Editing a helical minibinder against an HPr family phosphocarrier protein

A methionine on a helix, with an isoleucine beside it and a second methionine one turn along, marked the site on this target, an HPr family phosphocarrier protein from Domibacillus sp. DTU_2020_1001157_1_SI_ALB_TIR_016.

Target sequence: MVEKKVIVQLQNGLQARGAAHFVQKASNFESNITIVLKQRKFIAAKSIMGVMASAIKKGEEVMLVADGSNEQKSEAALEAFLLNQE

Starting binder, 91 residues: SLLEKIEKIFEKLAKLVKEGGEDSEKLIEKNKKELDKLLVKVVIEIEEKGVKVDFSEIEEKLDELEEMEGVPEDLLEFKKNFRKLIKQVEN

Predicted complex (target, then binder):
Amino acid sequence: MVEKKVIVQLQNGLQARGAAHFVQKASNFESNITIVLKQRKFIAAKSIMGVMASAIKKGEEVMLVADGSNEQKSEAALEAFLLNQE
Amino acid sequence: SLLEKIEKIFEKLAKLVKEGGEDSEKLIEKNKKELDKLLVKVVIEIEEKGVKVDFSEIEEKLDELEEMEGVPEDLLEFKKNFRKLIKQVEN
Repeated sequence: MVEKKVIVQLQNGLQARGAAHFVQKASNFESNITIVLKQRKFIAAKSIMGVMASAIKKGEEVMLVADGSNEQKSEAALEAFLLNQE
Repeated sequence: SLLEKIEKIFEKLAKLVKEGGEDSEKLIEKNKKELDKLLVKVVIEIEEKGVKVDFSEIEEKLDELEEMEGVPEDLLEFKKNFRKLIKQVEN
């Protein structure tokens, strides 16, 4: 299991296009991927409705949790996406 | 089409809510997951192609679902999140 805090740098956060691409990328990995927010809120990274409902904005700190085969690879890829490095 | 598939899923959800029972609850969750997959594809297609999509028939199905008795709270929340998604992609 890999856990890492990430400050979102996507200009529009995880809305519409950003959320859809994030979810699509997360869905390509076998690992279970969770976004952890304040107050113990857990969001399945593979669910577009959960991700979009979270209204995660640029500058917001989240924790990526990846658990499974390729957990390091999936965390690194999704982190890079959130940091606007793709 | 993806929109036709989504419409059919909402029709199934409405029927399953009417039927009720433990088996219906499991099928509702299965259809919610399938709908989630289709919505990823729809959102990406709209954003990449810049096309305007007419959700009016799907919104009618959502309104019908809201008016039903015995709708589980998690399905009401699901519907609320779906309307938020529509609003984000239309703007």

The binder faced the target with helices 2 and 4. Each variant was made from the baseline, meaning the best binder so far, initially the starting design. All structures were predicted, and every binding outcome was computed from them rather than measured.

The first edit, Q88L, replaced a helix 4 glutamine that lay against target Ala16 and hydrogen bonded to its backbone. The variant was predicted to bind about as tightly as the baseline. Leucine touched target Met52 instead, perhaps trading the hydrogen bond for a comparable nonpolar contact, and was not kept.

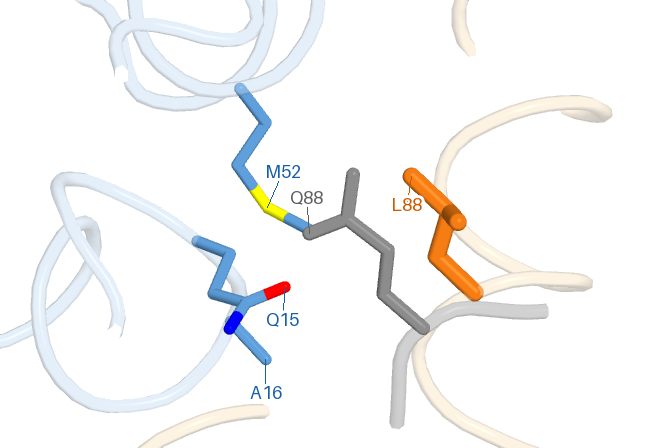
Q88L near target Gln15, Ala16 and Met52, with the old side chain gray, the new one orange and target residues blue. The close-ups each come from a single predicted structure, whose polar contacts are dashed; some don't hold up in repeat predictions, and the text doesn't count them.

E48K+F82H changed Glu48 on helix 2, which had no lasting target contact, and Phe82 on helix 4, which grazed target Met49. With both in place, the binder was predicted to underperform the baseline. No reliable pose emerged, and such sparse original contacts did not explain the loss.

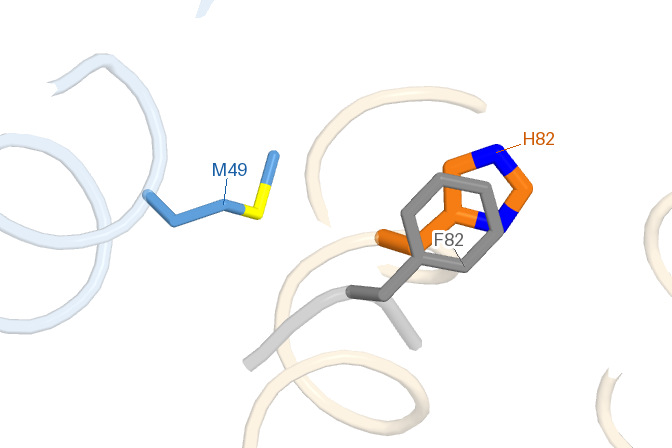
F82H beside target Met49.

Q88M again replaced the glutamine bonded to target Ala16. Judged against the baseline, it conferred essentially no change in predicted binding and was set aside. Like leucine, methionine settled on target Met52, suggesting the same even exchange.

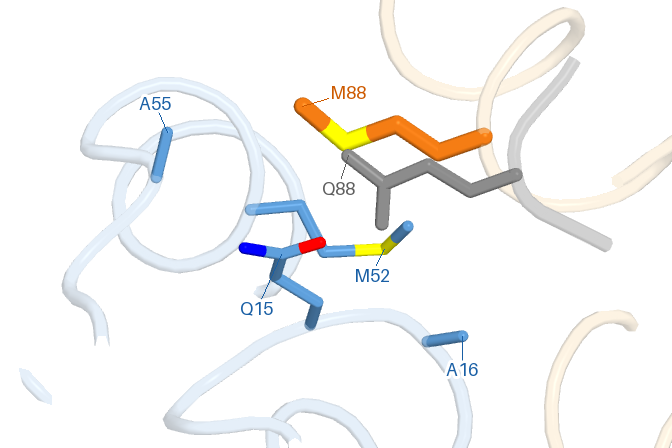
Q88M with target Gln15, Ala16, Met52 and Ala55.

L39K changed a helix 2 leucine that rested on target Met49. The modelled complex was far weaker than the baseline, and the binder could not be placed with confidence. Burying a charge against methionine probably cost lysine its water and offered little in return.

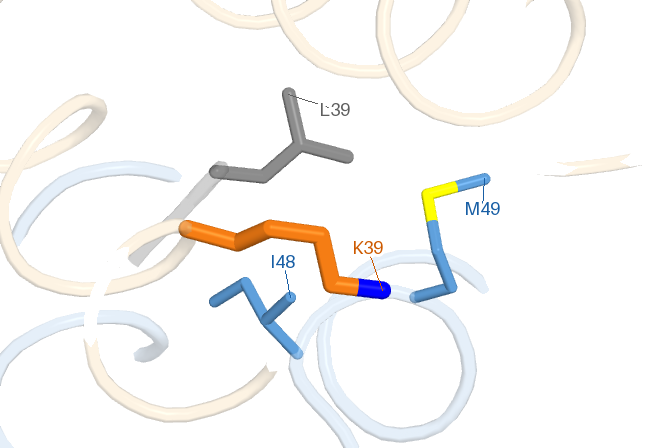
L39K beside target Ile48 and Met49.

D36N+L39Y altered that leucine along with binder Asp36, which hydrogen bonded to target Ser47 and the Ile48 backbone and also touched Met49. With this pair, the binder was expected to fall short of the baseline. Its pose was uncertain. Asparagine may have suited the start of the target helix less well than a carboxylate, or tyrosine's hydroxyl may have been awkward to bury.

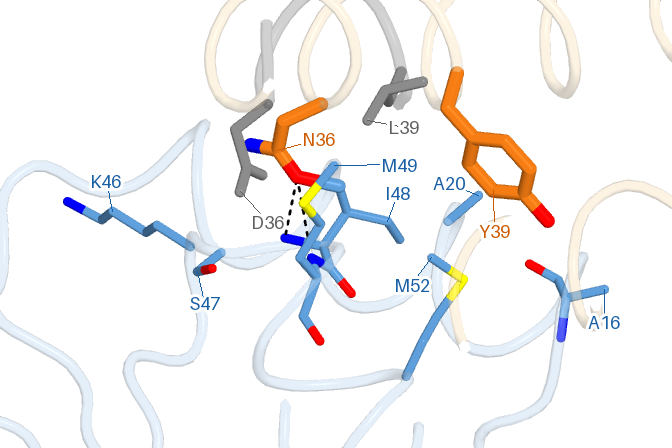
D36N+L39Y with target residues including Ser47, Ile48 and Met49.

I44D+Q88L combined the earlier leucine edit with a change to helix 2's Ile44, which sat against target Ala20, His21 and Gln24. Relative to the baseline, the pair diminished predicted binding, leaving no dependable pose. Since Q88L alone had been neutral, the likely cause was a short, charged aspartate where a nonpolar side chain had fitted.

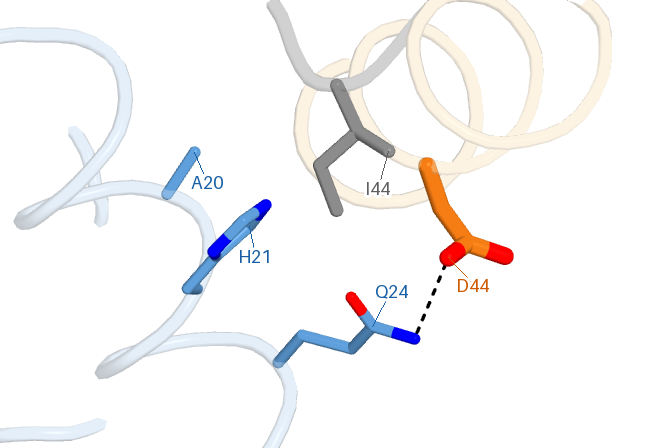
I44D facing target Ala20, His21 and Gln24.

L39E+L85V changed two binder leucines, Leu39 on target Met49 and helix 4's Leu85 on target Ile48 and Met52. The variant was predicted to bind far less tightly than the baseline and had no clear docking. A charge at position 39 was again suspect, though the shorter valine could also have left a gap.

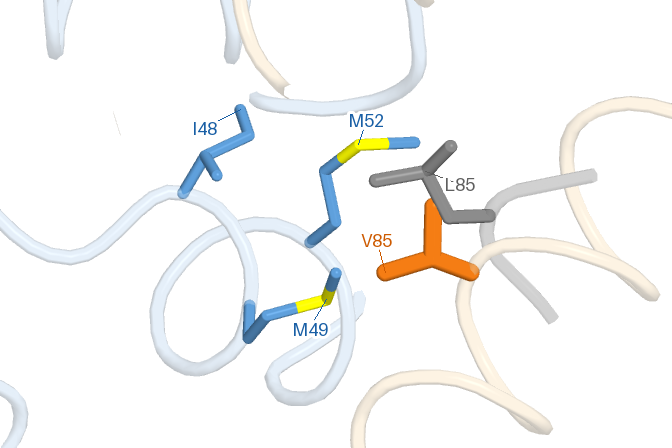
L85V with target Ile48, Met49 and Met52.

Q88N shortened the amide that bonded to the target's Ala16 backbone. With it, the binder roughly matched the baseline in the prediction, so glutamine stayed. Asparagine still touched Ala16 without the hydrogen bond, while binder Glu47 gained a salt bridge to target Arg17, possibly compensating.

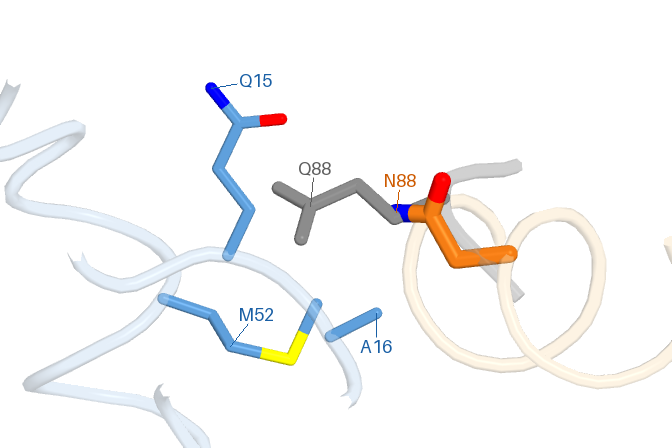
Q88N near target Gln15, Ala16 and Met52.

L85R+Q88N paired that edit with replacement of the leucine covering target Ile48 and Met52. Against the baseline, computed binding fell sharply, and no trustworthy pose remained. Q88N had been tolerated alone, which pointed to arginine being too charged or too long for this nonpolar patch.

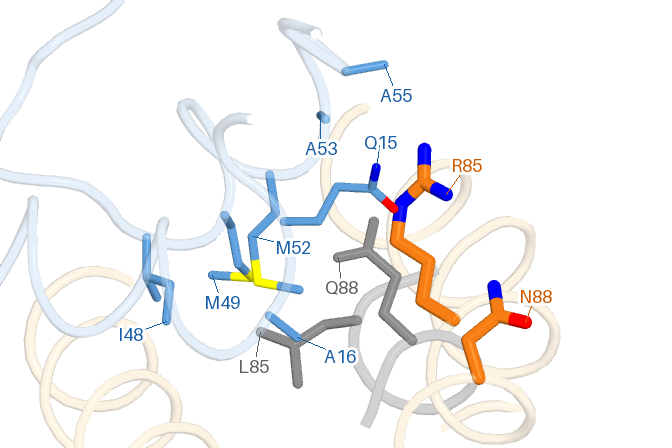
L85R+Q88N laid onto the earlier design's pose, near target Ala16, Ile48, Met49 and Met52.

L39E+V40Y changed neighbors on helix 2, Leu39 against target Met49 and Val40 against target Val23 and Ile48. The predicted complex was much weaker than the baseline, with its geometry unresolved. Tyrosine may have crowded the site, but every variant with a charge at position 39 had suffered similarly.

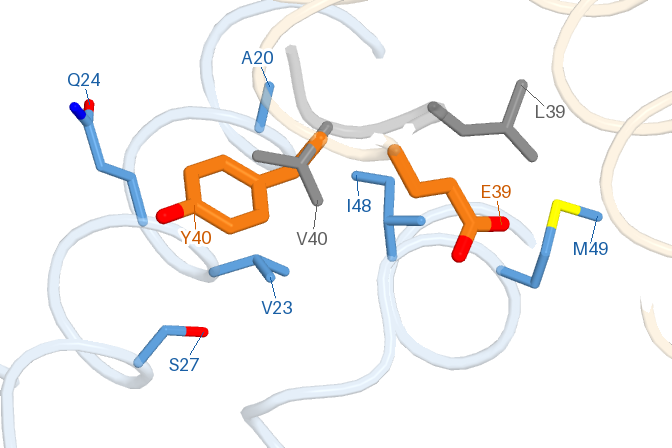
L39E+V40Y with target residues including Val23, Ile48 and Met49.

V40T+E47L replaced that valine and helix 2's Glu47, which leaned on target Arg17. With both in place, the binder was predicted to be about level with the baseline, and neither was kept. Thr40 retained target Ile48 but lost Val23, Leu47 touched target Ala16 and Arg17, and binder Val43 left target Ala20. Gains and losses in packing may have cancelled.

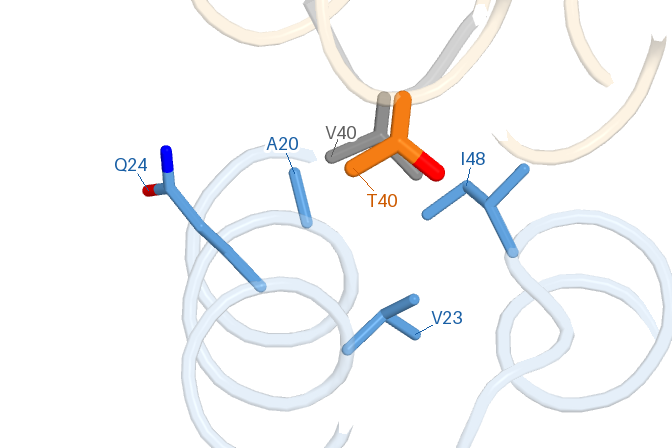
V40T among target Ala20, Val23, Gln24 and Ile48.

K32R changed a helix 2 lysine that only brushed target Met49. Compared with the baseline, it made no appreciable difference to predicted binding and was dropped. Arginine found no steady partner, consistent with a peripheral position.

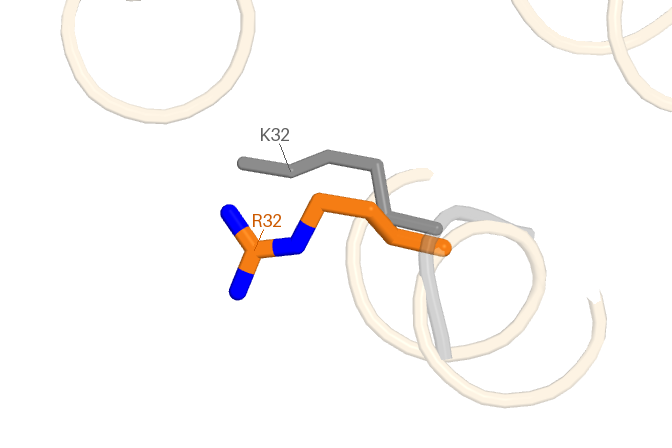
K32R, with no target residue close enough to draw.

D36P+E48Q replaced the aspartate bonded to target Ser47 and Ile48, plus the unengaged binder Glu48. The variant was computed to bind less tightly than the baseline and lacked a convincing pose. Proline's side chain cannot make those hydrogen bonds and tends to disrupt helices, making it the likelier cause, although it was not tested alone.

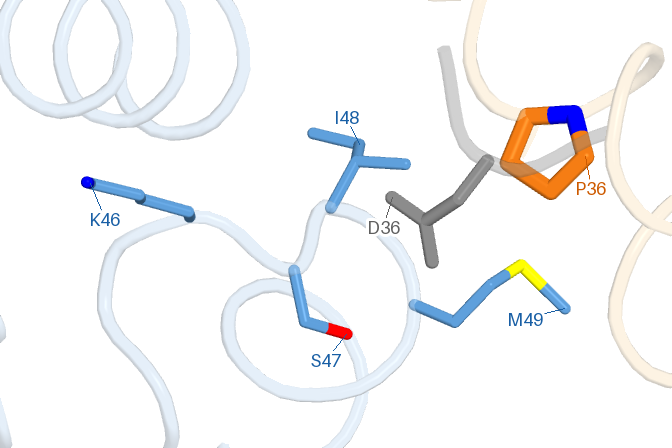
D36P beside target Lys46, Ser47, Ile48 and Met49.

F82A removed the helix 4 ring that skimmed target Met49. With alanine there, the binder was predicted to outbind the baseline, and the edit was carried forward. Ala82 also only skimmed Met49, and binder Asp36 stopped packing against that methionine. The contacts did not explain the gain, though less bulk may have let the helices settle differently.

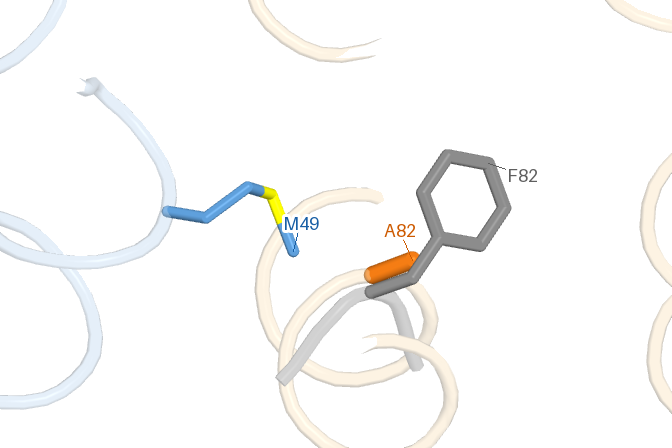
F82A beside target Met49.

N81Y changed a helix 4 asparagine that now lightly touched target Met49 and Ala53. Judged against the F82A baseline, it reduced predicted binding. Tyrosine rested on target Ala53 and binder Leu39 regained target Met49, but binder Glu47 lost its hydrogen bond and packing with target His21. The large ring may have shifted the binder away from that histidine.

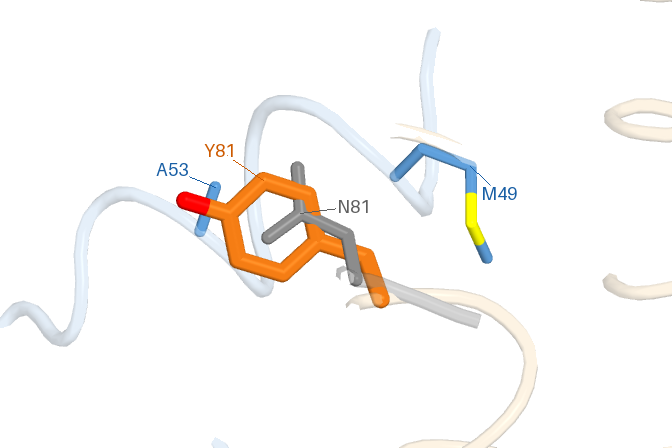
N81Y with target Met49 and Ala53.

E47D shortened the glutamate that lay against target Arg17 and His21 and hydrogen bonded to the latter. The modelled complex was far tighter than the baseline, and this variant took its place. Asp47 kept the hydrogen bond and added a salt bridge to Arg17, while binder Leu39 and Asn81 picked up target Met49 and Ala53, respectively. The shorter side chain probably held the same charge in a better position, with less flexibility to lose on binding.

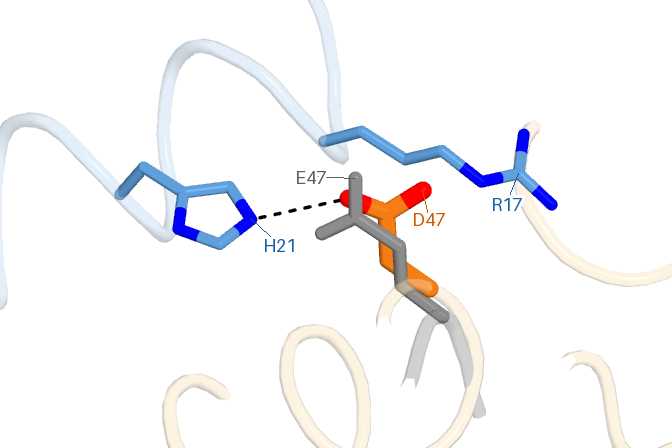
E47D with target Arg17 and His21.

L39F+E57G changed the leucine on target Met49 and helix 3's Glu57, which had no regular target contact. With both in place, the binder was predicted to surpass the baseline, and both were kept. Phe39 stayed on Met49 and Gly57 remained unengaged. Binder Asn81 moved from target Ala53 to Met49, binder Ala82 closed onto Met49 too, and binder Gln88 reached target Met52. Aromatic rings pair well with methionine, so phenylalanine plausibly helped, but the two edits were never separated.

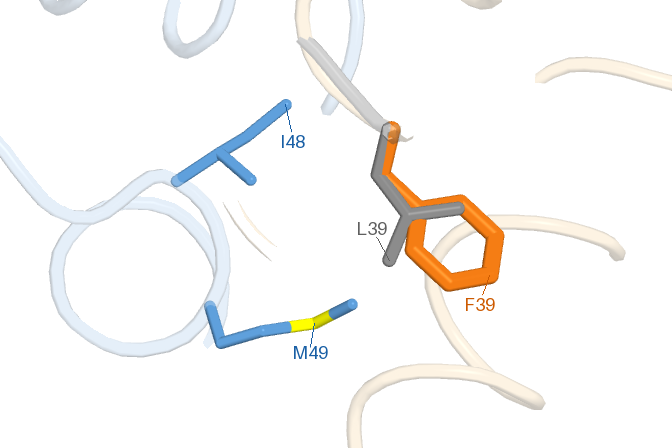
L39F beside target Ile48 and Met49.

The best design overall was L39F+E47D+E57G+F82A, with a confidently modelled interface and far better predicted binding than the start.

Final sequence: SLLEKIEKIFEKLAKLVKEGGEDSEKLIEKNKKELDKLFVKVVIEIDEKGVKVDFSGIEEKLDELEEMEGVPEDLLEFKKNARKLIKQVEN

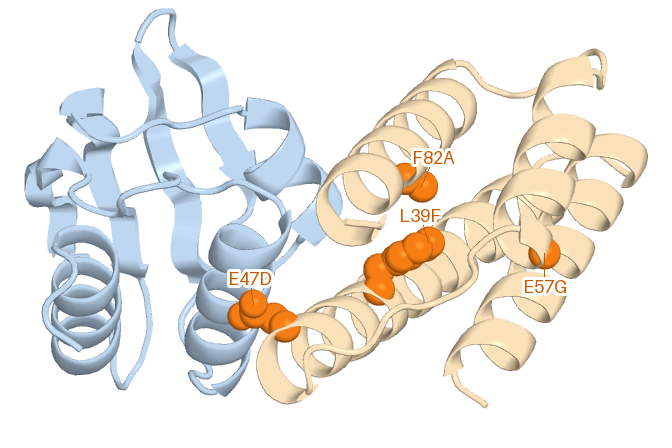
The whole final complex, with the target pale blue, the binder pale orange and side chains that differ from the start as orange spheres.

The predictions favored a nonpolar cover over target Ile48 and Met49, with leucine or phenylalanine at binder position 39 and leucine at 85, backed by Phe78 and a small alanine at 82. Binder Val40, Val43 and Ile44 extended that surface onto the target helix around Ala20. An aspartate on either side completed the favored arrangement, binder Asp36 bonding to target Ser47 and the adjoining backbone, and binder Asp47 engaging target Arg17 and His21. Binder positions 32 and 88 tolerated the replacements tried alone. The predictions argued most strongly against charge at binder position 39 and, judging from paired edits, against arginine at 85. They also disfavored tyrosine at 81 and, less certainly, aspartate at 44 or the loss of Asp36.